# Minibinder design review: Limnochorda pilosa hydrogenase

Target, hydrogenase from Limnochorda pilosa: MRRALVMGLGNPLYGDDGFGVQAIAAFARRFRCEPSVAAVDGGTGGLDLLAYLEEASELVLLDAVRGPGPPGTIVELSAGELARRGGTLLSQHQVGLEEALGLALWRGRLPARAMLVGVVPGWLQLGTGLSPAVAAALPEAVDRAAAWLRRWGVQVMEVPMGEGDRGNEGSA

Starting binder: MVTQEDIERYMEEVIRKARENAKKQGMEFTDEDEKRLVRILNRQYREFRRAGNLEGFVRWLRYLIE

Predicted complex (target, then binder):
């Protein structure tokens, strides 16, 4: 049975490269989805991600990306565009994702409904925590991920504050 | 025992299948796409070789051909 997949990526030890991990955690706390979605911390996973990408019925990726604009700028791109362009927009730490997207595309198995919701990073040095600009962008990035799922027919409902704090273990 | 000839044969088949899949999807598979794919395959070869697991690399290539 195939599910929609929301995947956060990056390394939380390196400043804004932890954006995707914090965004997926925020998504899982804020939303409940029907049908349920897989909300996954993909870490800095390499080609191991290929099976996840190919099995998803719909795909939202949350990640720090190279892009025009100041830190905190939100970028939305289709995964197909990412797959064809390679690592132009992805950070150096995301070489494996770029490769997995390319392989999925060339295998004809990249989901047609696939988007990246990314943020331009400001701080990438060793140290946990997001820069103020990226932290400020995180709620909107999570809103945009939910909006894409809604466009694709997933019912996305916001969980009231307090009830989500117990941790809905990645089933949003 | 995995041979260099086995590895080369499977890598060529991965490239051929990628070209076929692009054609079926109405997409171009350019010389630049091929070079990118070859770079990915070579990087993975080095990773598997470093780990002493060329049998795993061949299994991975066969997965890509499916």
């Amino acid at each position: 049975m195939r599910r929609a997949l929301v995947m956060g990526l990056g390394n939380p030890l390196y400043g804004d490269d932890g954006f995707g991990v914090q965004a997926i955690a925020a998504f899982a706390r804020r939303f409940r989805c029907e049908p349920s979605v897989a909300a996954v911390d993909g870490g800095t996973g390499g080609l191991d991600l290929l099976a996840y990408l190919e099995e998803a019925s719909e795909l939202v990726l949350l990640d720090a990306v190279r892009g025009p604009g100041p830190p905190g700028t939100i970028v939305e791109l289709s995964a197909g565009e990412l797959a064809r362009r390679g690592g132009t927009l992805l950070s150096q730490h995301q070489v494996g994702l770029e490769e997995a997207l390319g392989l999925a595309l060339w295998r004809g198995r990249l989901p047609a409904r696939a988007m990246l919701v990314g943020v331009v990073p400001g701080w990438l040095q060793l140290g946990t925590g997001l820069s103020p600009a990226v932290a400020a962008a995180l709620p909107e990035a999570v809103d945009r991920a939910a909006a894409w799922l809604r466009r694709w027919g997933v019912q996305v409902m916001e969980v009231p504050m307090g009830e989500g704090d117990r941790g809905n273990e990645g089933s949003a | 025992m995995v041979t260099q000839e086995d590895i080369e044969r499977y890598m060529e088949e991965v490239i051929r299948k990628a070209r076929e899949n692009a054609k079926k999807q109405g997409m171009e598979f350019t010389d630049e796409d091929e070079k990118r794919l070859v770079r990915i395959l070579n990087r993975q070869y080095r990773e598997f070789r470093r780990a002493g697991n060329l049998e795993g690399f061949v299994r991975w290539l066969r997965y890509l051909i499916e």

All structures and binding outcomes here are computed predictions, not measurements.

## Around target Trp106 and Arg107

The first variant puts tyrosine in place of binder Leu37, which rests on target Trp106, and proline in place of Glu66, whose backbone hydrogen-bonds to target Arg109. The starting design is predicted to be the better binder and remains the reference. Tyr37 adds contact with target Leu103, but Pro66 only grazes Arg109 and binder Arg36 loses its polar contacts, which may outweigh the gain.

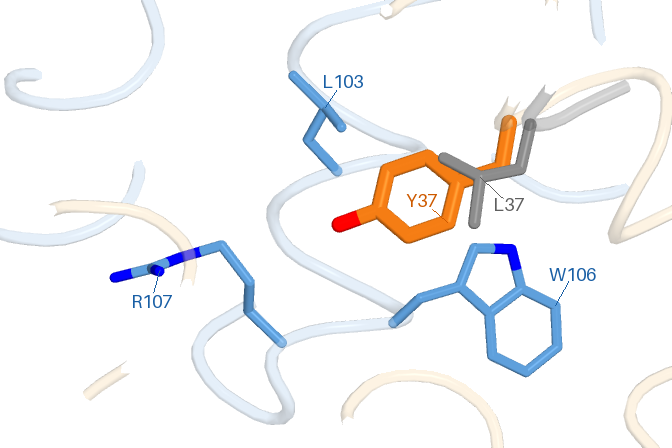
Tyrosine in place of Leu37 near target Leu103, Trp106 and Arg107, with the old side chain gray, the new one orange and target residues blue. Dashes in these pictures mark polar contacts in a single prediction; the text counts only contacts that most of the models share.

Next come valine in place of Ala18, which skims target Trp106, and valine in place of Leu37, which lies against it. Predicted affinity is about unaltered, and neither edit is kept. Both valines touch Trp106, so the ring may simply be trading one nonpolar covering for another.

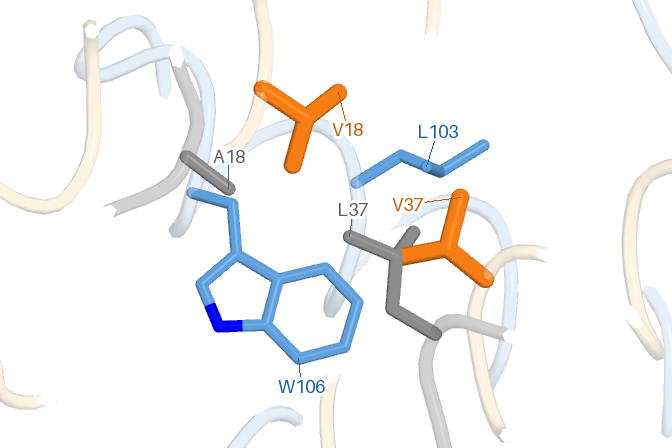
Valines in place of Leu37 and Ala18, with target Leu103 and Trp106.

Leucine in place of Arg36 is paired with glycine in place of Tyr63. The arginine touches target Trp106, forms a salt bridge with Glu98 and bonds to the Ala83 and Glu98 backbones; the tyrosine contacts target Leu50, Glu54 and Arg107. The modelled grip is looser than the reference's. Leu36 makes only glancing contacts and Gly63 keeps just a backbone bond to Arg107, so the loss of either side chain could be responsible.

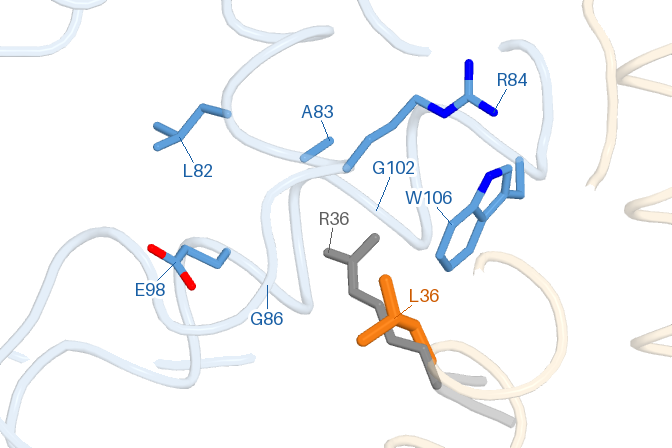
Leucine in place of Arg36, with target Ala83, Arg84, Glu98 and Trp106.

Valine in place of Leu37, on target Trp106, returns with aspartate in place of Leu64, which touches target Leu103 and bonds to Arg107 through its backbone. Predicted affinity declines steeply, and no reliable pose emerges. Val37 was tolerated earlier, so suspicion falls on Asp64, which brings a charge to a nonpolar contact.

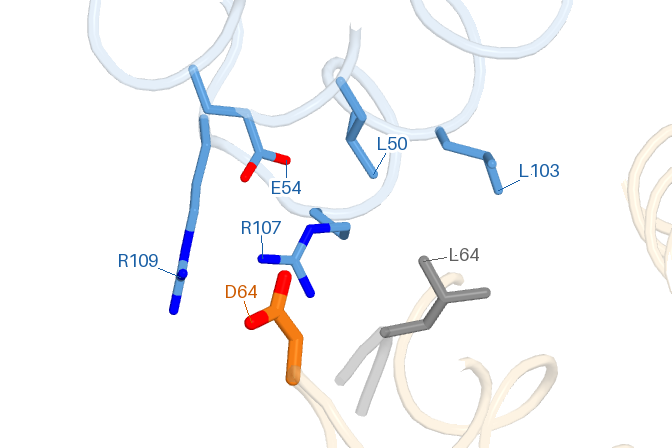
Aspartate in place of Leu64, overlaid on the reference pose near target Leu103, Arg107 and Arg109.

## Helix 2 and its surroundings

Asparagine in place of Arg36, the partner of target Glu98, comes with valine in place of Gln44, which touches target Leu47. The computed interaction is strengthened, and this variant becomes the reference. Val44 contacts target Leu47 and Val95, a nonpolar patch that plausibly suits it better than an amide. Asn36 only brushes target Ala83, so the Glu98 salt bridge appears dispensable. Binder Ala22 and Met27 also gain contact with target Trp106, while Leu37 and Ile40 lose it.

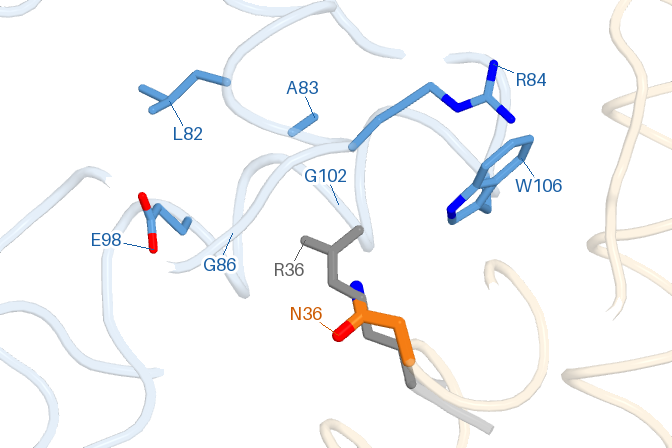
Asparagine in place of Arg36, with target Ala83, Arg84, Glu98 and Trp106.

The next variant has glutamine in place of Met27, which lies against target Arg84, Leu105 and Trp106, and threonine in place of Glu47, which bonds to the target's Val95 backbone. The reference is predicted to bind far better. The variant has no dependable pose; a polar amide on a largely nonpolar patch, or a side chain too short to reach Val95, could explain that.

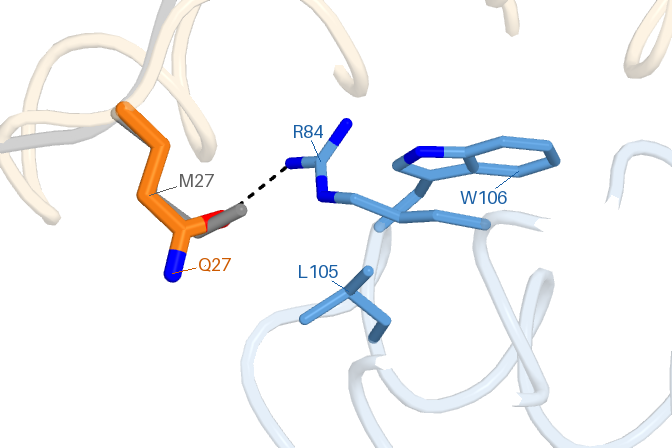
Glutamine in place of Met27, with target Arg84, Leu105 and Trp106.

Proline in place of Arg43 accompanies histidine in place of Tyr63. Arg43 pairs with target Glu99 and bonds to the Gln94 backbone, while Tyr63 bonds to target Glu54 and lies along Arg107. Predicted affinity is severely compromised. Pro43 touches only target Val95, and His63 retains only the backbone bond to Arg107. Polar contacts vanish at both sites, and proline probably strains helix 2.

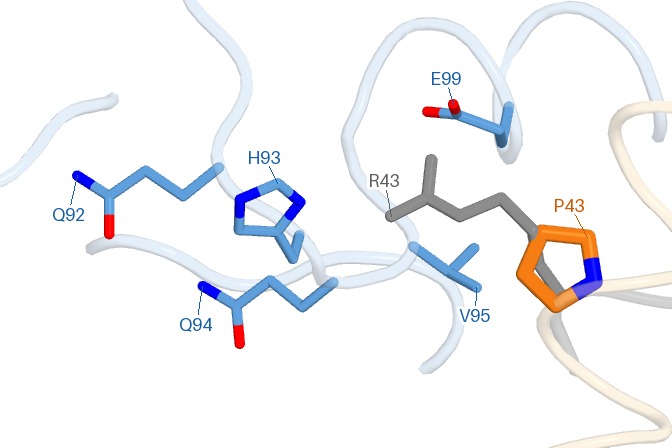
Proline in place of Arg43, with target Gln94, Val95 and Glu99.

Serine in place of Phe29 and serine in place of Asp33 alter two residues touching target Trp106, the aspartate also pairing with target Arg84. The modelled grip is much looser, with no trustworthy pose. Serine can supply neither a ring's surface nor a charge, though the two losses cannot be weighed separately.

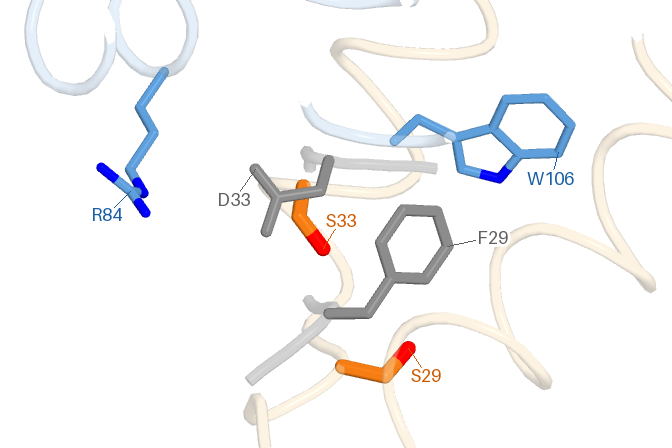
Serines in place of Asp33 and Phe29, with target Arg84 and Trp106.

Tyrosine in place of Asn36, which grazes target Ala83, is tried with isoleucine in place of Val44, which touches target Leu47 and Val95. Predicted affinity holds roughly steady, so the reference stays. Ile44 keeps both contacts, and Tyr36 spreads over target Arg84, Arg85 and Gly86, bonding to the Arg85 backbone. Binder Arg39 loses its salt bridge with target Glu99, perhaps cancelling the gain.

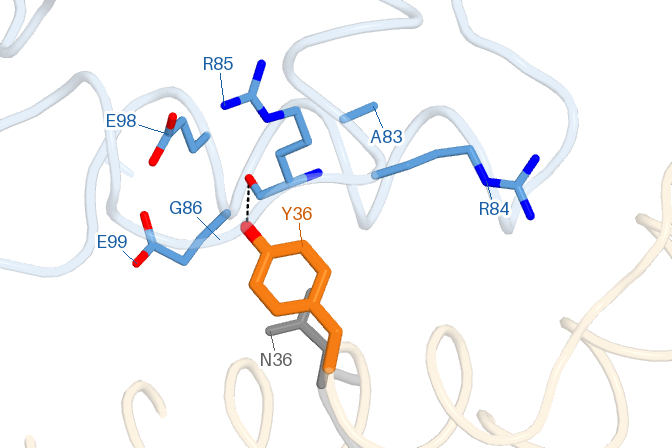
Tyrosine in place of Asn36, with target Ala83, Arg84, Arg85 and Gly86.

## Helix 3, the first loop and helix 2

Phenylalanine in place of Tyr63, the partner of target Glu54, joins proline in place of Leu64. Both old residues lie against target Arg107 and bond to it through their backbones. The predicted interaction is greatly weakened, and the pose is uncertain. Phenylalanine lacks the hydroxyl for Glu54, and proline may distort the helix end that holds Arg107.

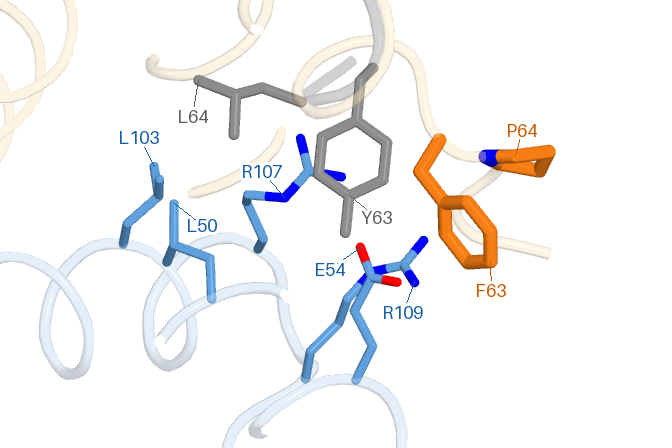
Phenylalanine in place of Tyr63 and proline in place of Leu64, with target Glu54, Leu103 and Arg107.

Arginine in place of Gln25, which bonds to the target's Leu105 backbone, comes with phenylalanine in place of Met27, which covers target Arg84, Leu105 and Trp106. The reference is expected to outperform this variant by far. Arg25 touches target Gly108 but makes no bond to Leu105, and Phe27 scarcely reaches the methionine's partners. Binder Glu28 also loses its backbone bond to Arg84, suggesting that the loop needs a flexible side chain at 27 as well as a nonpolar one.

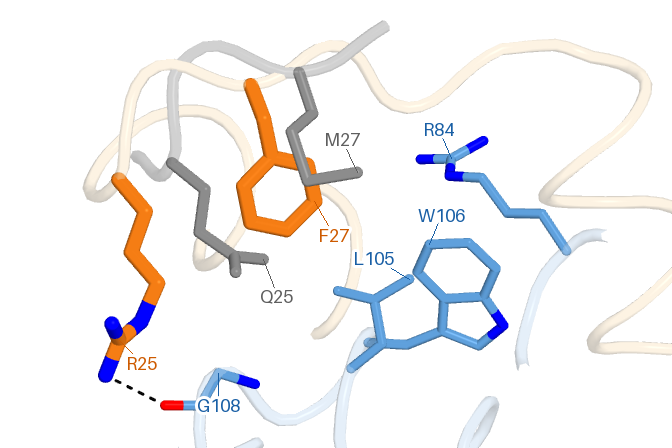
Phenylalanine in place of Met27 and arginine in place of Gln25, with target Arg84, Leu105, Trp106 and Gly108.

Methionine in place of Ile40, which touches target Glu99 and Leu103, is combined with valine in place of Glu47, which bonds to the target's Val95 backbone. Predicted affinity is compromised. Met40 keeps both partners, but Val47 merely rests on target Gln94, and binder Arg39 loses its salt bridge with Glu99. The missing polar links are a plausible cause.

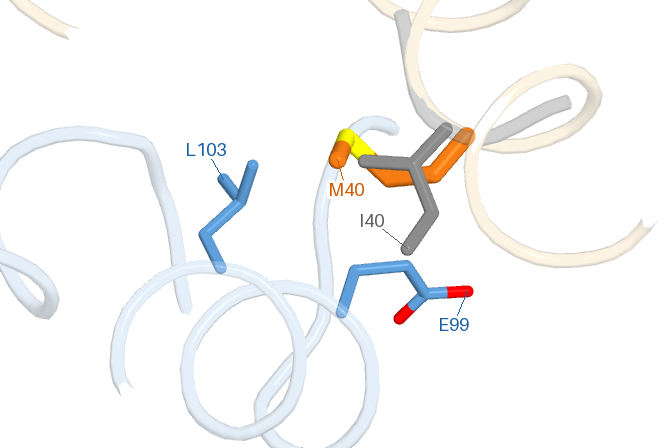
Methionine in place of Ile40, with target Glu99 and Leu103.

## The Glu99 and Leu103 face of the target

Lysine in place of Arg43, which binds target Glu99 and the Gln94 backbone, is paired with phenylalanine in place of Leu64, which sits against target Arg107. The modelled grip is tighter, making this the new reference. Lys43 keeps both links and adds a bond to the target's Gln92 backbone. Phe64 spans target Leu103, Trp106 and Arg107, probably filling this site more fully than leucine. Either edit may contribute.

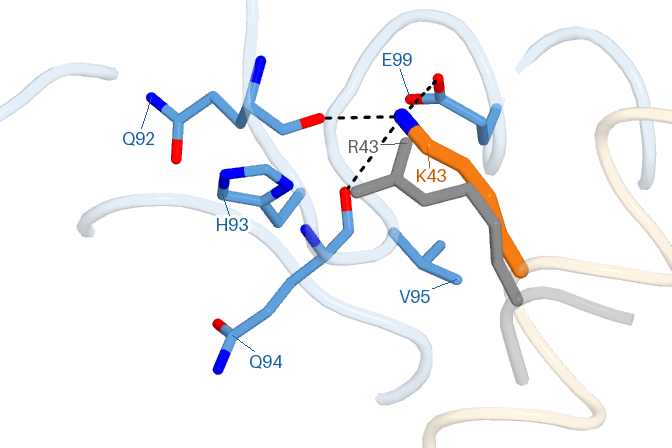
Lysine in place of Arg43, with target Gln92, Gln94 and Glu99.

Glutamate in place of Tyr45, which has no consistent target contact, comes with phenylalanine in place of Trp60, which rests on target Leu47 and Leu103. Predicted affinity improves, and both edits enter the reference. Phe60 touches the same leucines and Glu45 still makes no steady contact, so the contacts do not explain the gain.

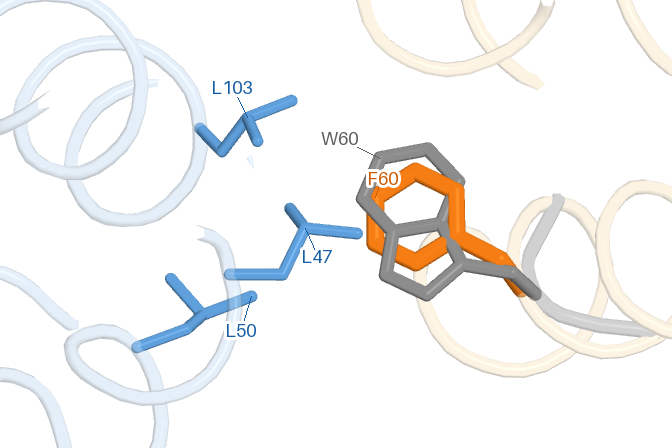
Phenylalanine in place of Trp60, with target Leu47, Leu50 and Leu103.

Proline in place of Arg39 and asparagine in place of Lys43 change two residues that form salt bridges with target Glu99. The computed interaction is weakened. Pro39 has no steady contact, and Asn43 only skims target Ser91, Val95 and Glu99. This acidic site likely prefers long, positive side chains, although proline may also disturb the helix.

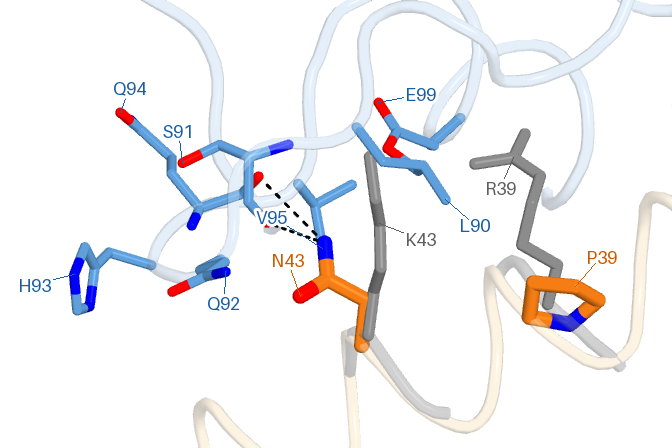
Asparagine in place of Lys43 and proline in place of Arg39, with target Ser91, Val95 and Glu99.

## Target Arg84 and the neighbouring face

Glutamine in place of Glu28, whose backbone bonds to target Arg84, accompanies valine in place of Asp33, which pairs with Arg84 and touches target Trp106. The reference is predicted to remain the better binder. Val33 still touches Trp106 and Gln28 grazes it, but both links to Arg84 disappear, as does binder Met27's contact with it. New contacts elsewhere apparently fail to compensate.

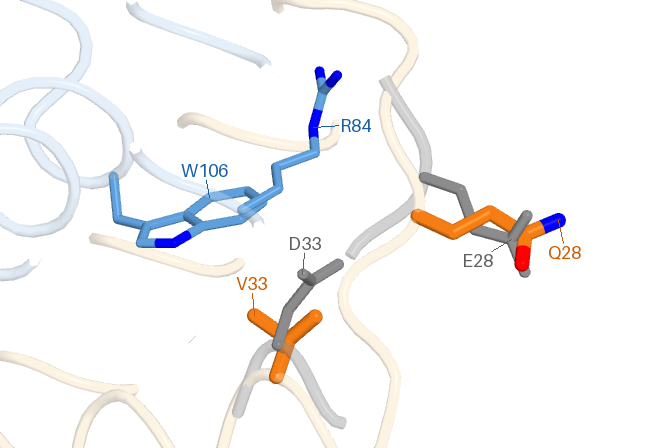
Valine in place of Asp33 and glutamine in place of Glu28, with target Arg84 and Trp106.

Glutamate in place of Asp33, the partner of target Arg84, is tried with arginine in place of Lys43, which lies against target Gln94, Val95 and Glu99. Predicted affinity is reduced. Both salt bridges survive, and Arg43 bonds to the target's Ser91 and Gln94 backbones, but it lacks the lysine's packing, and binder Glu47 stops packing against Val95. Fit may matter beyond charge, though the contacts give no clear cause.

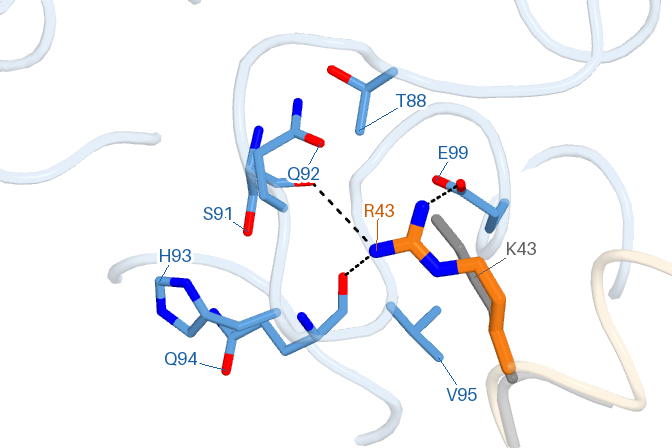
Arginine in place of Lys43, with target Ser91, Gln94, Val95 and Glu99.

Phenylalanine in place of Ile40, on target Glu99 and Leu103, comes with alanine in place of Phe60, on target Leu47 and Leu103. The modelled grip is far looser. Phe40 contacts target Gly86, Glu99 and Gly102, while Ala60 has no steady contact. Both positions thus let go of Leu103, probably leaving a gap in the nonpolar centre of the interface.

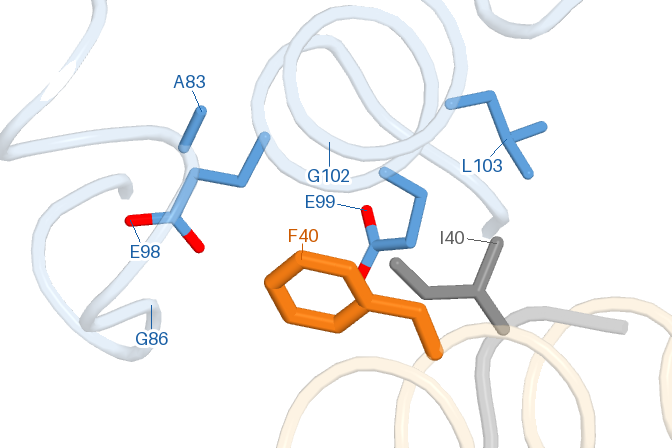
Phenylalanine in place of Ile40, with target Gly86, Glu99, Gly102 and Leu103.

## What the target asks of a binder

The best design carries Asn36, Lys43, Val44, Glu45, Phe60 and Phe64. It has a confidently modelled interface and is predicted to bind far better than the start.

Final binder: MVTQEDIERYMEEVIRKARENAKKQGMEFTDEDEKNLVRILNKVEREFRRAGNLEGFVRFLRYFIE

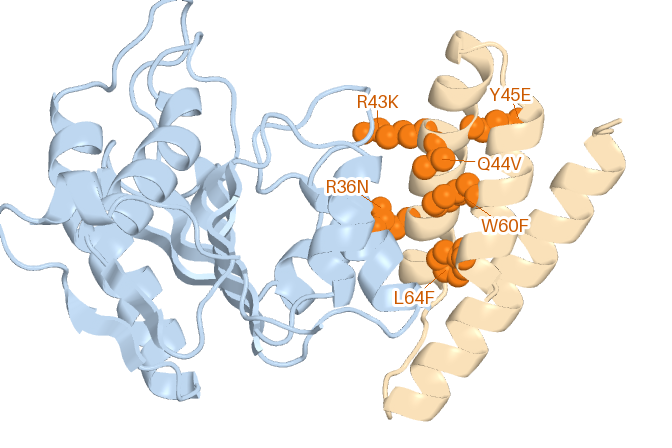
The final complex, with the target pale blue, the binder pale orange and side chains that differ from the start as orange spheres.

The predictions favor nonpolar cover for target Leu47, Leu103 and Trp106. In the binder, that means isoleucine at 40, valine or isoleucine at 44, and phenylalanine at 60 and 64, with Met27, Phe29 and Leu37 around Trp106. At the edges they favor binder Asp33 for target Arg84, Arg39 and Lys43 for target Glu99, Glu47 for the target's Val95 backbone, and Tyr63 for target Glu54 and Arg107. Binder position 36 appears more tolerant, accepting asparagine or tyrosine.

They disfavor proline in the contacting helices, charged or polar groups at nonpolar sites such as 27 and 64, and stripping the rings from 29, 60 or 63. Extra bulk at 27 or 40 also looks risky. Because every variant carries two edits, these preferences for individual positions remain inferences.